Client: The target is a DUF1878 family protein from Bacillus.

Target sequence: MNLNGEKQEVFDLGIELYEFYAAEELKNTDPFFAAARMKLYKSVLALAVNHDDLNEEEMTKIESLEDYEKILSTLPNNHLARRYYQGFQNVTPIIKSCVMADFRVSMQQFWSLIEKVLEKDSD

Starting minibinder: MRRRSASRRLRRILIALIEFAIDLYAERPHAHPELDRAFERLLRLLENNGVPPPELKEAERRYERVKEEREAA

Computed backbone of the complex, before any changes:
């Protein structure tokens, strides 16, 4: 599934900003885990910009990669969020745990982004 | 229309990315023209998605304030 032009531009900008963020983190992060974090970030951002079919309640309950994997399983196999996540399908549970611990710290801003996108605020 | 709903959600994403860009500038010890370009593109996308001029001016003012504070440091 391809993003339309405006969604693609938003996605590209989100990647650019994350790359600025990650430049400092790469100095202190194993390159293997930094690359894994980037793939996860791209997957999450792709989901956020192309979220027409998502159940908002399911998104607010993501506390683990297993929760996220359940959400991805409801999407078409060619969905961009699933394609970016393919890098985790063959990693060991130990690597997934390390990435998740790092993800909670470094990705919380974008997890909140998904929640805000799906939330219909009362304000 | 489905595009209208997606457009409102894109607006919320863009606002979050604007906040991210401002935070990145405030936290880094040096300026990057790439952040300036990204911020300008985000503003253009917000305008294209119907954000009114006062909100665009406020976002721009916040970004410029961070730049001025950084230059003074």
């Amino acid at each position: 599934m391809n993003l339309n032009g405006e969604k693609q531009e938003v996605f590209d900008l989100g990647i650019e900003l994350y790359e600025f963020y990650a430049a400092e983190e790469l100095k202190n992060t194993d390159p293997f885990f930094a690359a894994a974090r980037m793939k996860l970030y791209k997957s999450v951002l792709a989901l956020a910009v192309n979220h027409d079919d998502l159940n908002e309640e399911e998104m607010t309950k993501i506390e683990s990669l297993e929760d996220y994997e359940k959400i991805l399983s409801t999407l078409p196999n060619n969905h961009l969020a699933r394609r970016y996540y393919q890098g985790f399908q063959n990693v060991t549970p130990i690597i997934k745990s390390c990435v998740m611990a790092d993800f909670r710290v470094s990705m919380q801003q974008f997890w909140s982004l998904i929640e805000k996108v799906l939330e219909k605020d009362s304000d | 229309m489905r595009r209208r709903s997606a457009s409102r959600r894109l607006r919320r994403i863009l606002i979050a990315l604007i906040e991210f860009a401002i935070d990145l500038y405030a936290e880094r010890p040096h300026a990057h023209p790439e952040l300036d370009r990204a911020f300008e593109r985000l503003l253009r996308l917000l305008e294209n998605n119907g954000v009114p001029p006062p909100e665009l001016k406020e976002a721009e003012r916040r970004y410029e304030r961070v730049k001025e504070e950084r230059e003074a440091a």

All structures and binding changes here are computed by a model that judges predicted interfaces, not measured.

The first variant has R to Y at position 28, in a binder loop. The arginine hydrogen-bonds to the backbone of target Y21 and lies against target E24. Is binding increased, decreased or unchanged?

Consultant: Increased, by prediction, so this becomes the current lead. The tyrosine rests on target F20 and E24 and hydrogen-bonds to target E25, while binder H30 gains a hydrogen bond to target E24. A ring with a polar tip probably suits this mixed aromatic and acidic patch.

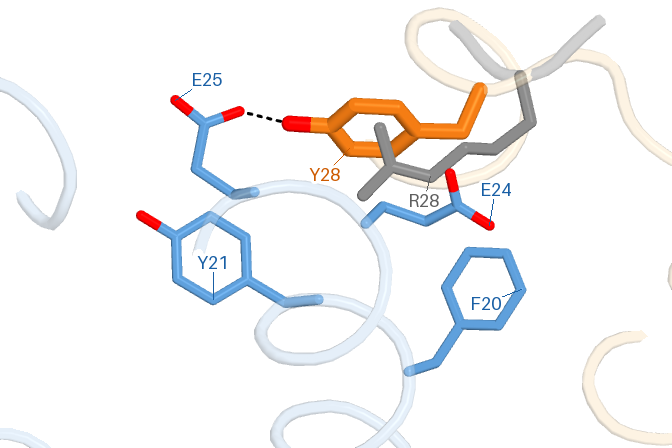
R to Y at position 28 beside target F20, Y21, E24 and E25, with the old side chain gray, the new one orange and target residues blue. Here and below, any dashes link polar atoms that lie close in one sampled model; a bond that most other predictions lack is treated as absent in the text.

Client: Next come S to I at position 5 and L to P at position 24, both in the binder's first helix. The serine hydrogen-bonds to target D121, and the leucine contacts target L17, F20 and Y21. Is this variant worse than the current lead?

Consultant: Yes, it is predicted to be far worse, and no reliable complex emerges. Proline may disrupt the helix, and isoleucine cannot replace the serine's hydrogen bond, but their effects can't be separated.

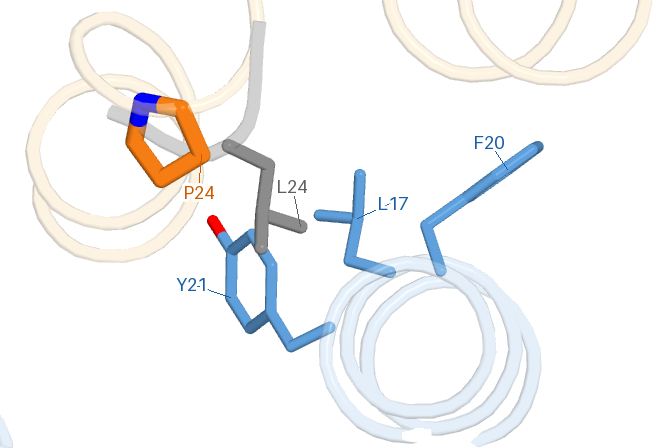
L to P at position 24, with target L17, F20 and Y21.

Client: Does F to Q at position 20 weaken or strengthen the grip? This first-helix phenylalanine sits against target L17 and Y18.

Consultant: It weakens the predicted grip. The glutamine only grazes target Y41. A flexible polar side chain is presumably a poor substitute for a ring on this hydrophobic surface.

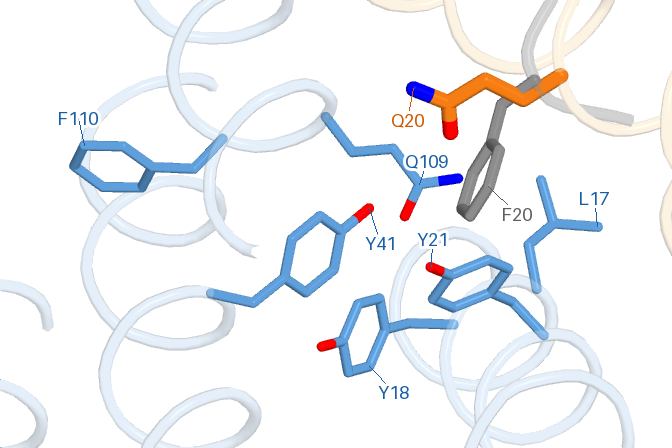
F to Q at position 20, with target L17, Y18, Y21, Y41, Q109 and F110.

Client: Take A to T at position 16 and A to I at position 31. The first alanine just reaches target L113 and K116; the other, in the second helix, has no consistent target contact. Is the pair favourable or unfavourable?

Consultant: Favourable in the model, and the current lead now keeps both. The threonine nestles against target Q109, F110 and L113, and the isoleucine meets target F20. Binder E34 also reaches that ring, while binder L24 and Y28 leave it. Both replacements plausibly fill space that alanine leaves empty, though neither can be credited alone.

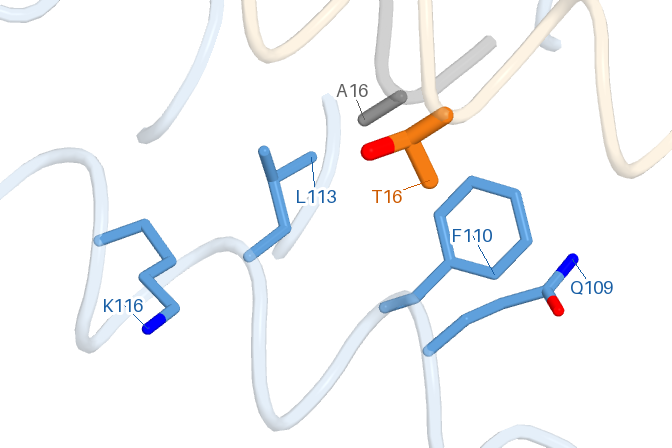
A to T at position 16, with target Q109, F110, L113 and K116.

Client: Now L to A at position 10, F to I at position 20, L to E at position 35 and L to T at position 45. In that order, the old residues touch target E6 and V10; target L17, Y21, Y41, M107 and F110; target F20; and target E6 and E9. Harmful or helpful?

Consultant: Very harmful, the prediction suggests, with no dependable placement of the binder. Four hydrophobic side chains become smaller or more polar at once, which likely strips away too much packing.

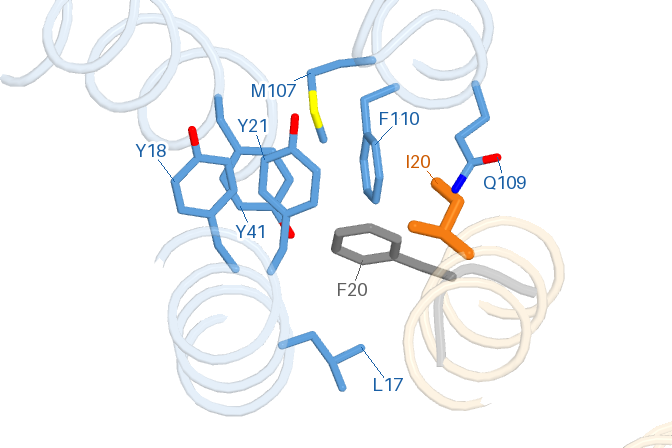
F to I at position 20, with the variant laid onto the earlier pose beside target L17, Y18, Y21, Y41, M107, Q109 and F110.

Client: Another variant combines S to R at position 5, F to G at position 20, A to L at position 21 and E to P at position 34. The serine bonds to target D121, the phenylalanine fills the patch around target Y21 and F110, the alanine touches target L17, and the glutamate touches target F20. How does binding change?

Consultant: Predicted binding decreases sharply. The leucine and proline keep their predecessors' partners, but neither the arginine nor the glycine holds a stable contact. Losing the ring is a likely cause, and glycine and proline may also unsettle the helices.

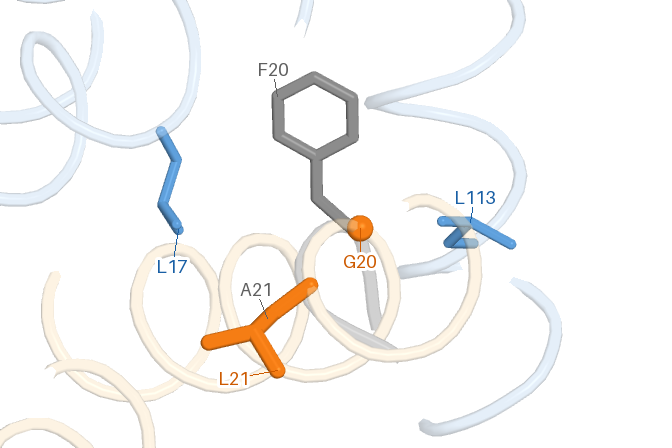
F to G at position 20 and A to L at position 21, with the old binder laid onto the new pose beside target L17 and L113.

Client: Consider I to M at position 31 and E to M at position 34. Both old residues lean on target F20. Is this worse than the current lead?

Consultant: Yes, it is computed to be worse. The methionine at position 34 still touches target F20, but the one at position 31 finds no lasting partner. A compact, branched side chain may sit better there, although the two replacements share the result.

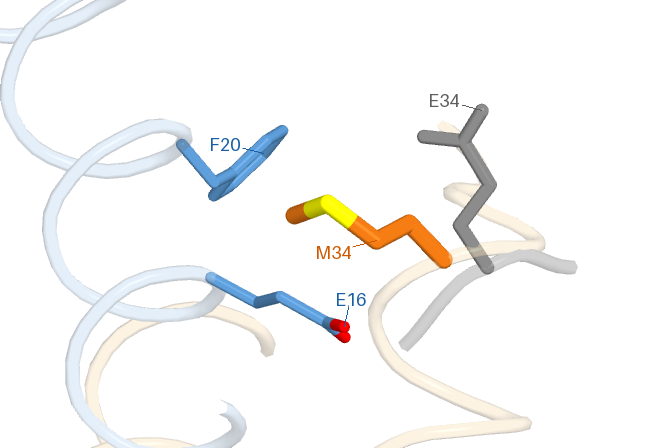
E to M at position 34, with target E16 and F20.

Client: What about I to V at position 13, A to L at position 21, I to V at position 31 and R to K at position 41? The isoleucines touch target A48, V49 and L113, and target F20, respectively. The alanine meets target L17, and the arginine lies on target L13 and forms a salt bridge with target E9. Weaker grip or stronger?

Consultant: Stronger, as modelled, and all four pass into the current lead. Binder V13 keeps target A48 and L113, while the replacements at positions 21 and 31 keep the same partners. The lysine stays on target L13 without the salt bridge, and binder L45 gains target V10. The contacts don't readily explain the improvement; the helices may simply seat better.

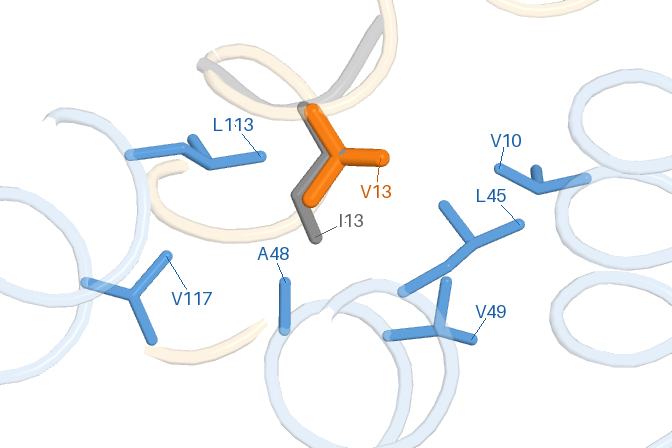
I to V at position 13, with target V10, L45, A48, V49, L113 and V117.

Client: Then L to K at position 21 and L to Y at position 35. These leucines cover target L17 and F20, respectively. Favourable or unfavourable?

Consultant: Strongly unfavourable in the prediction, which settles on no trustworthy arrangement. Lysine would bring charge to a hydrophobic contact, and tyrosine may crowd the target's ring. Either could be responsible.

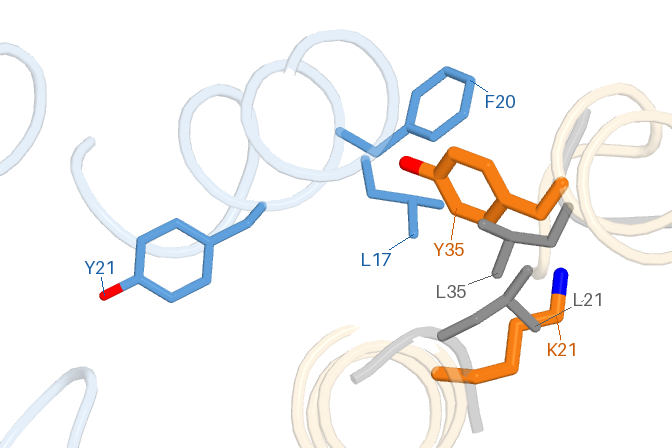
L to Y at position 35 and L to K at position 21, with the variant laid onto the earlier pose beside target L17, F20 and Y21.

Client: Is F to A at position 20 harmful or helpful by itself? The ring now contacts target L17, Y21, M107 and F110.

Consultant: Very harmful to predicted binding. Alanine retains only target F110, and the distant salt bridge from binder R8 to target D121 also disappears. As this is a lone replacement, it is good evidence that the ring anchors the interface.

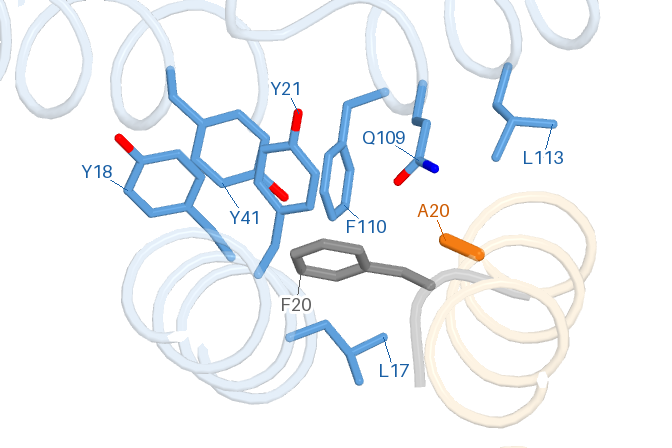
F to A at position 20, with target L17, Y18, Y21, Y41, Q109, F110 and L113.

Client: Classify A to N at position 6 with L to W at position 45. The alanine brushes target H51 and D52, and the leucine lies across target E6, E9 and V10. Is binding increased, decreased or unchanged?

Consultant: Greatly decreased, according to the model, which cannot place the binder with confidence. Tryptophan may be too bulky for the leucine's space, though the asparagine could contribute.

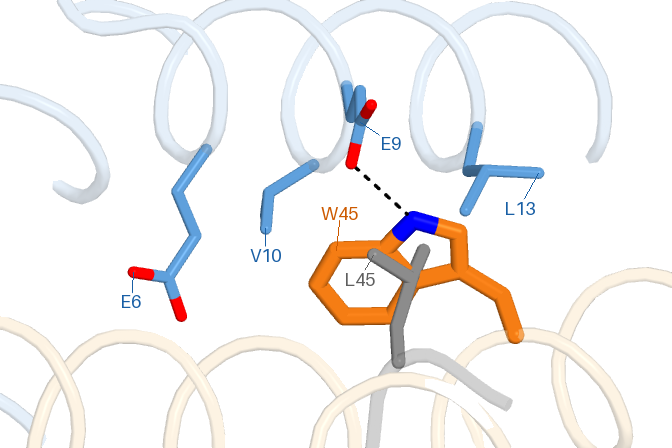
L to W at position 45, with target E6, E9, V10 and L13.

Client: Is a variant with E to N at position 34 and N to G at position 49 worse than the current lead? The glutamate rests on target F20, and the asparagine hydrogen-bonds to target E6.

Consultant: Yes, far worse by prediction. Position 34 still touches target F20, but the glycine hardly reaches target E6, and binder L45 loses target E6 and V10. Removing the hydrogen bond and adding flexibility may loosen this end of the second helix, though the blame can't be assigned.

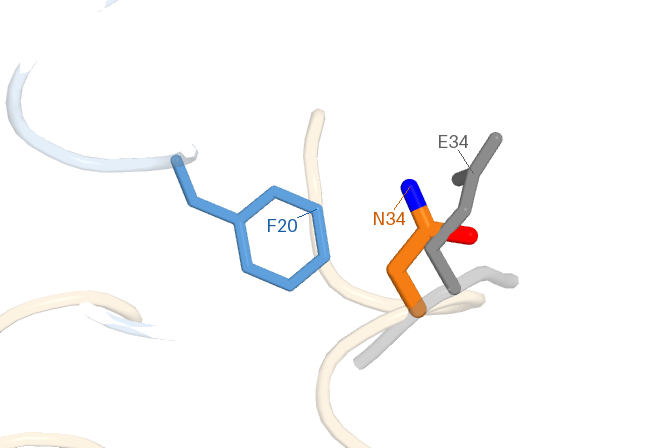
E to N at position 34, with target F20.

Client: Next are R to T at position 9 and L to P at position 21. The arginine lies on target H51, pairs with target E56 and hydrogen-bonds to the backbone of target V117. The leucine touches target L17. Does the grip weaken or strengthen?

Consultant: It is expected to weaken greatly. The threonine hydrogen-bonds to target H51 but loses the arginine's other partners. The proline still meets target L17, yet binder F20 loses target F110 and binder L24 loses target L17, perhaps because the helix distorts.

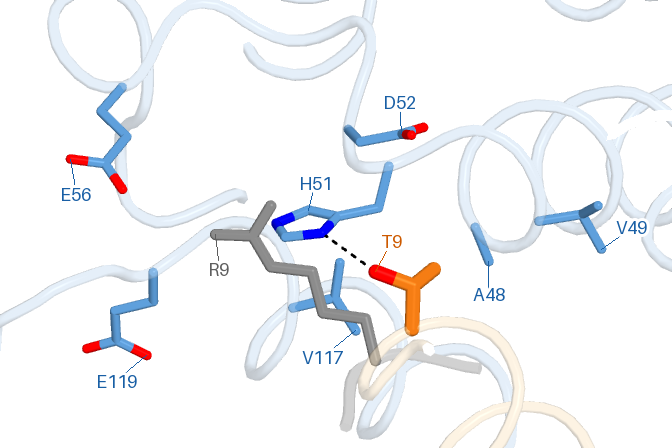
R to T at position 9, with target A48, V49, H51, D52, E56, V117 and E119.

Client: Is E to P at position 34 favourable or unfavourable alone? The glutamate's partner is still target F20.

Consultant: Unfavourable, as computed. Proline keeps that contact, so the contacts don't account for the decline. Its missing backbone hydrogen-bond donor and restricted geometry may strain the second helix.

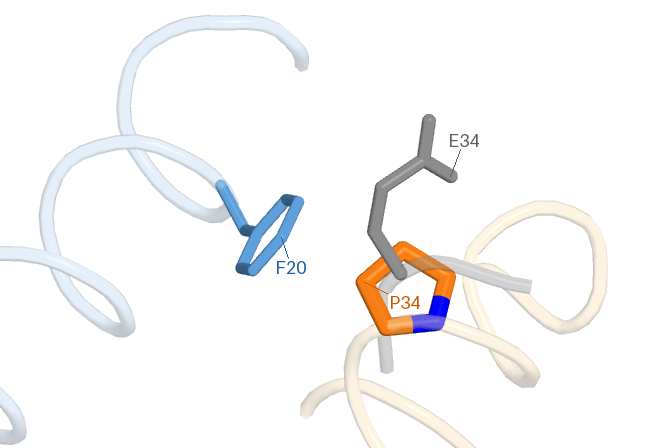
E to P at position 34, with target F20.

Client: Take R to H at position 9 and N to I at position 49. The arginine engages target H51, E56 and V117, and the asparagine bonds to target E6. Harmful or helpful?

Consultant: Harmful, apparently, in the model. The histidine keeps only target H51, and the isoleucine merely skims target E6. Losing polar links at both sites is the likely cost.

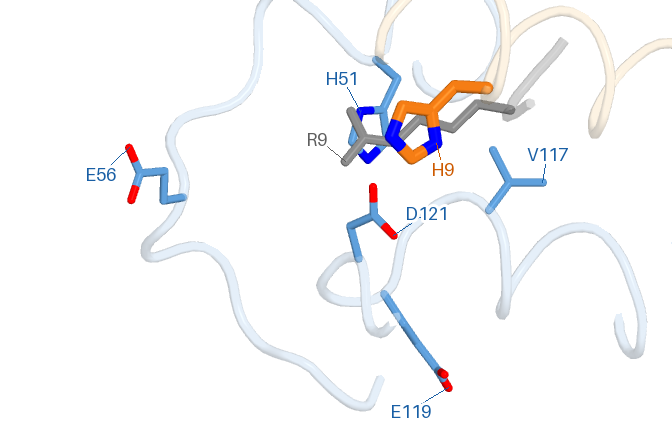
R to H at position 9, with target H51, E56, V117, E119 and D121.

Client: Consider R to Y at position 8, L to F at position 17, F to V at position 20 and H to N at position 30. The arginine pairs with target D121, and the leucine touches target G14, L17 and F110. The phenylalanine contacts target L17, Y21, M107 and F110, and the histidine hydrogen-bonds to target E24. How does binding change?

Consultant: Predicted binding decreases. The new phenylalanine spreads over target V10, L13, G14, L17, L45 and L113, but the valine keeps only target L17 and F110. The tyrosine trades a salt bridge for a hydrogen bond to target D121, and the asparagine scarcely meets target E24. The wider packing at position 17 seems insufficient to offset the losses.

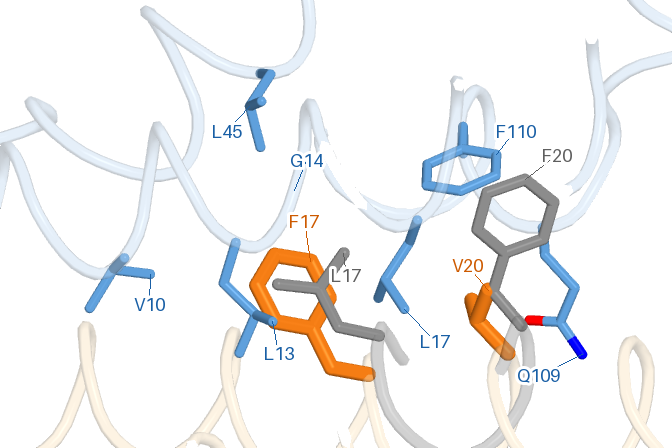
L to F at position 17 and F to V at position 20, with target V10, L13, G14, L17, L45, Q109 and F110.

Client: Which design is best overall?

Consultant: The current lead, carrying binder V13, T16, L21, Y28, V31 and K41. Its interface is modelled with confidence, and it is predicted to bind far better than the start.

Final sequence: MRRRSASRRLRRVLITLIEFLIDLYAEYPHVHPELDRAFEKLLRLLENNGVPPPELKEAERRYERVKEEREAA

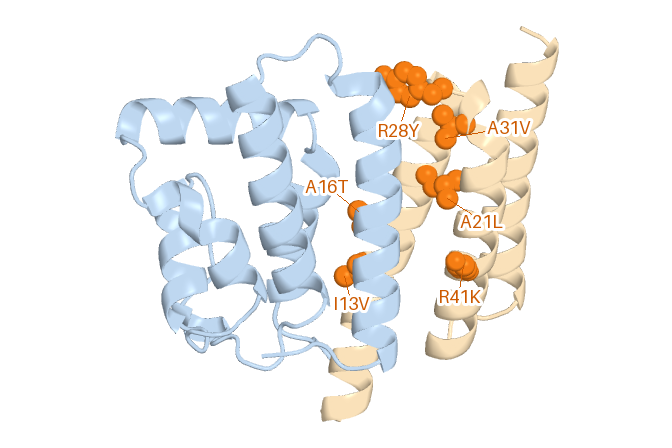
The whole final complex, with the target pale blue, the binder pale orange and side chains that differ from the start as orange spheres.

Client: What does this target want from a binder?

Consultant: The predictions favour a hydrophobic centre anchored by phenylalanine at binder position 20, against target L17, Y21, M107 and F110. Around it they favour leucines at positions 10, 17, 21, 24, 35 and 45 and compact, branched side chains at 13, 16 and 31, though this evidence comes from combined replacements.

At the edges, they favour tyrosine at position 28 near target E24 and E25. More tentatively, they support arginine at 9 for target E56, asparagine at 49 for target E6, and keeping glutamate at 34 beside target F20. They argue against shrinking the ring at position 20 or putting proline in the helices, and probably against charge at 21 or 35 and extra bulk at 35 or 45.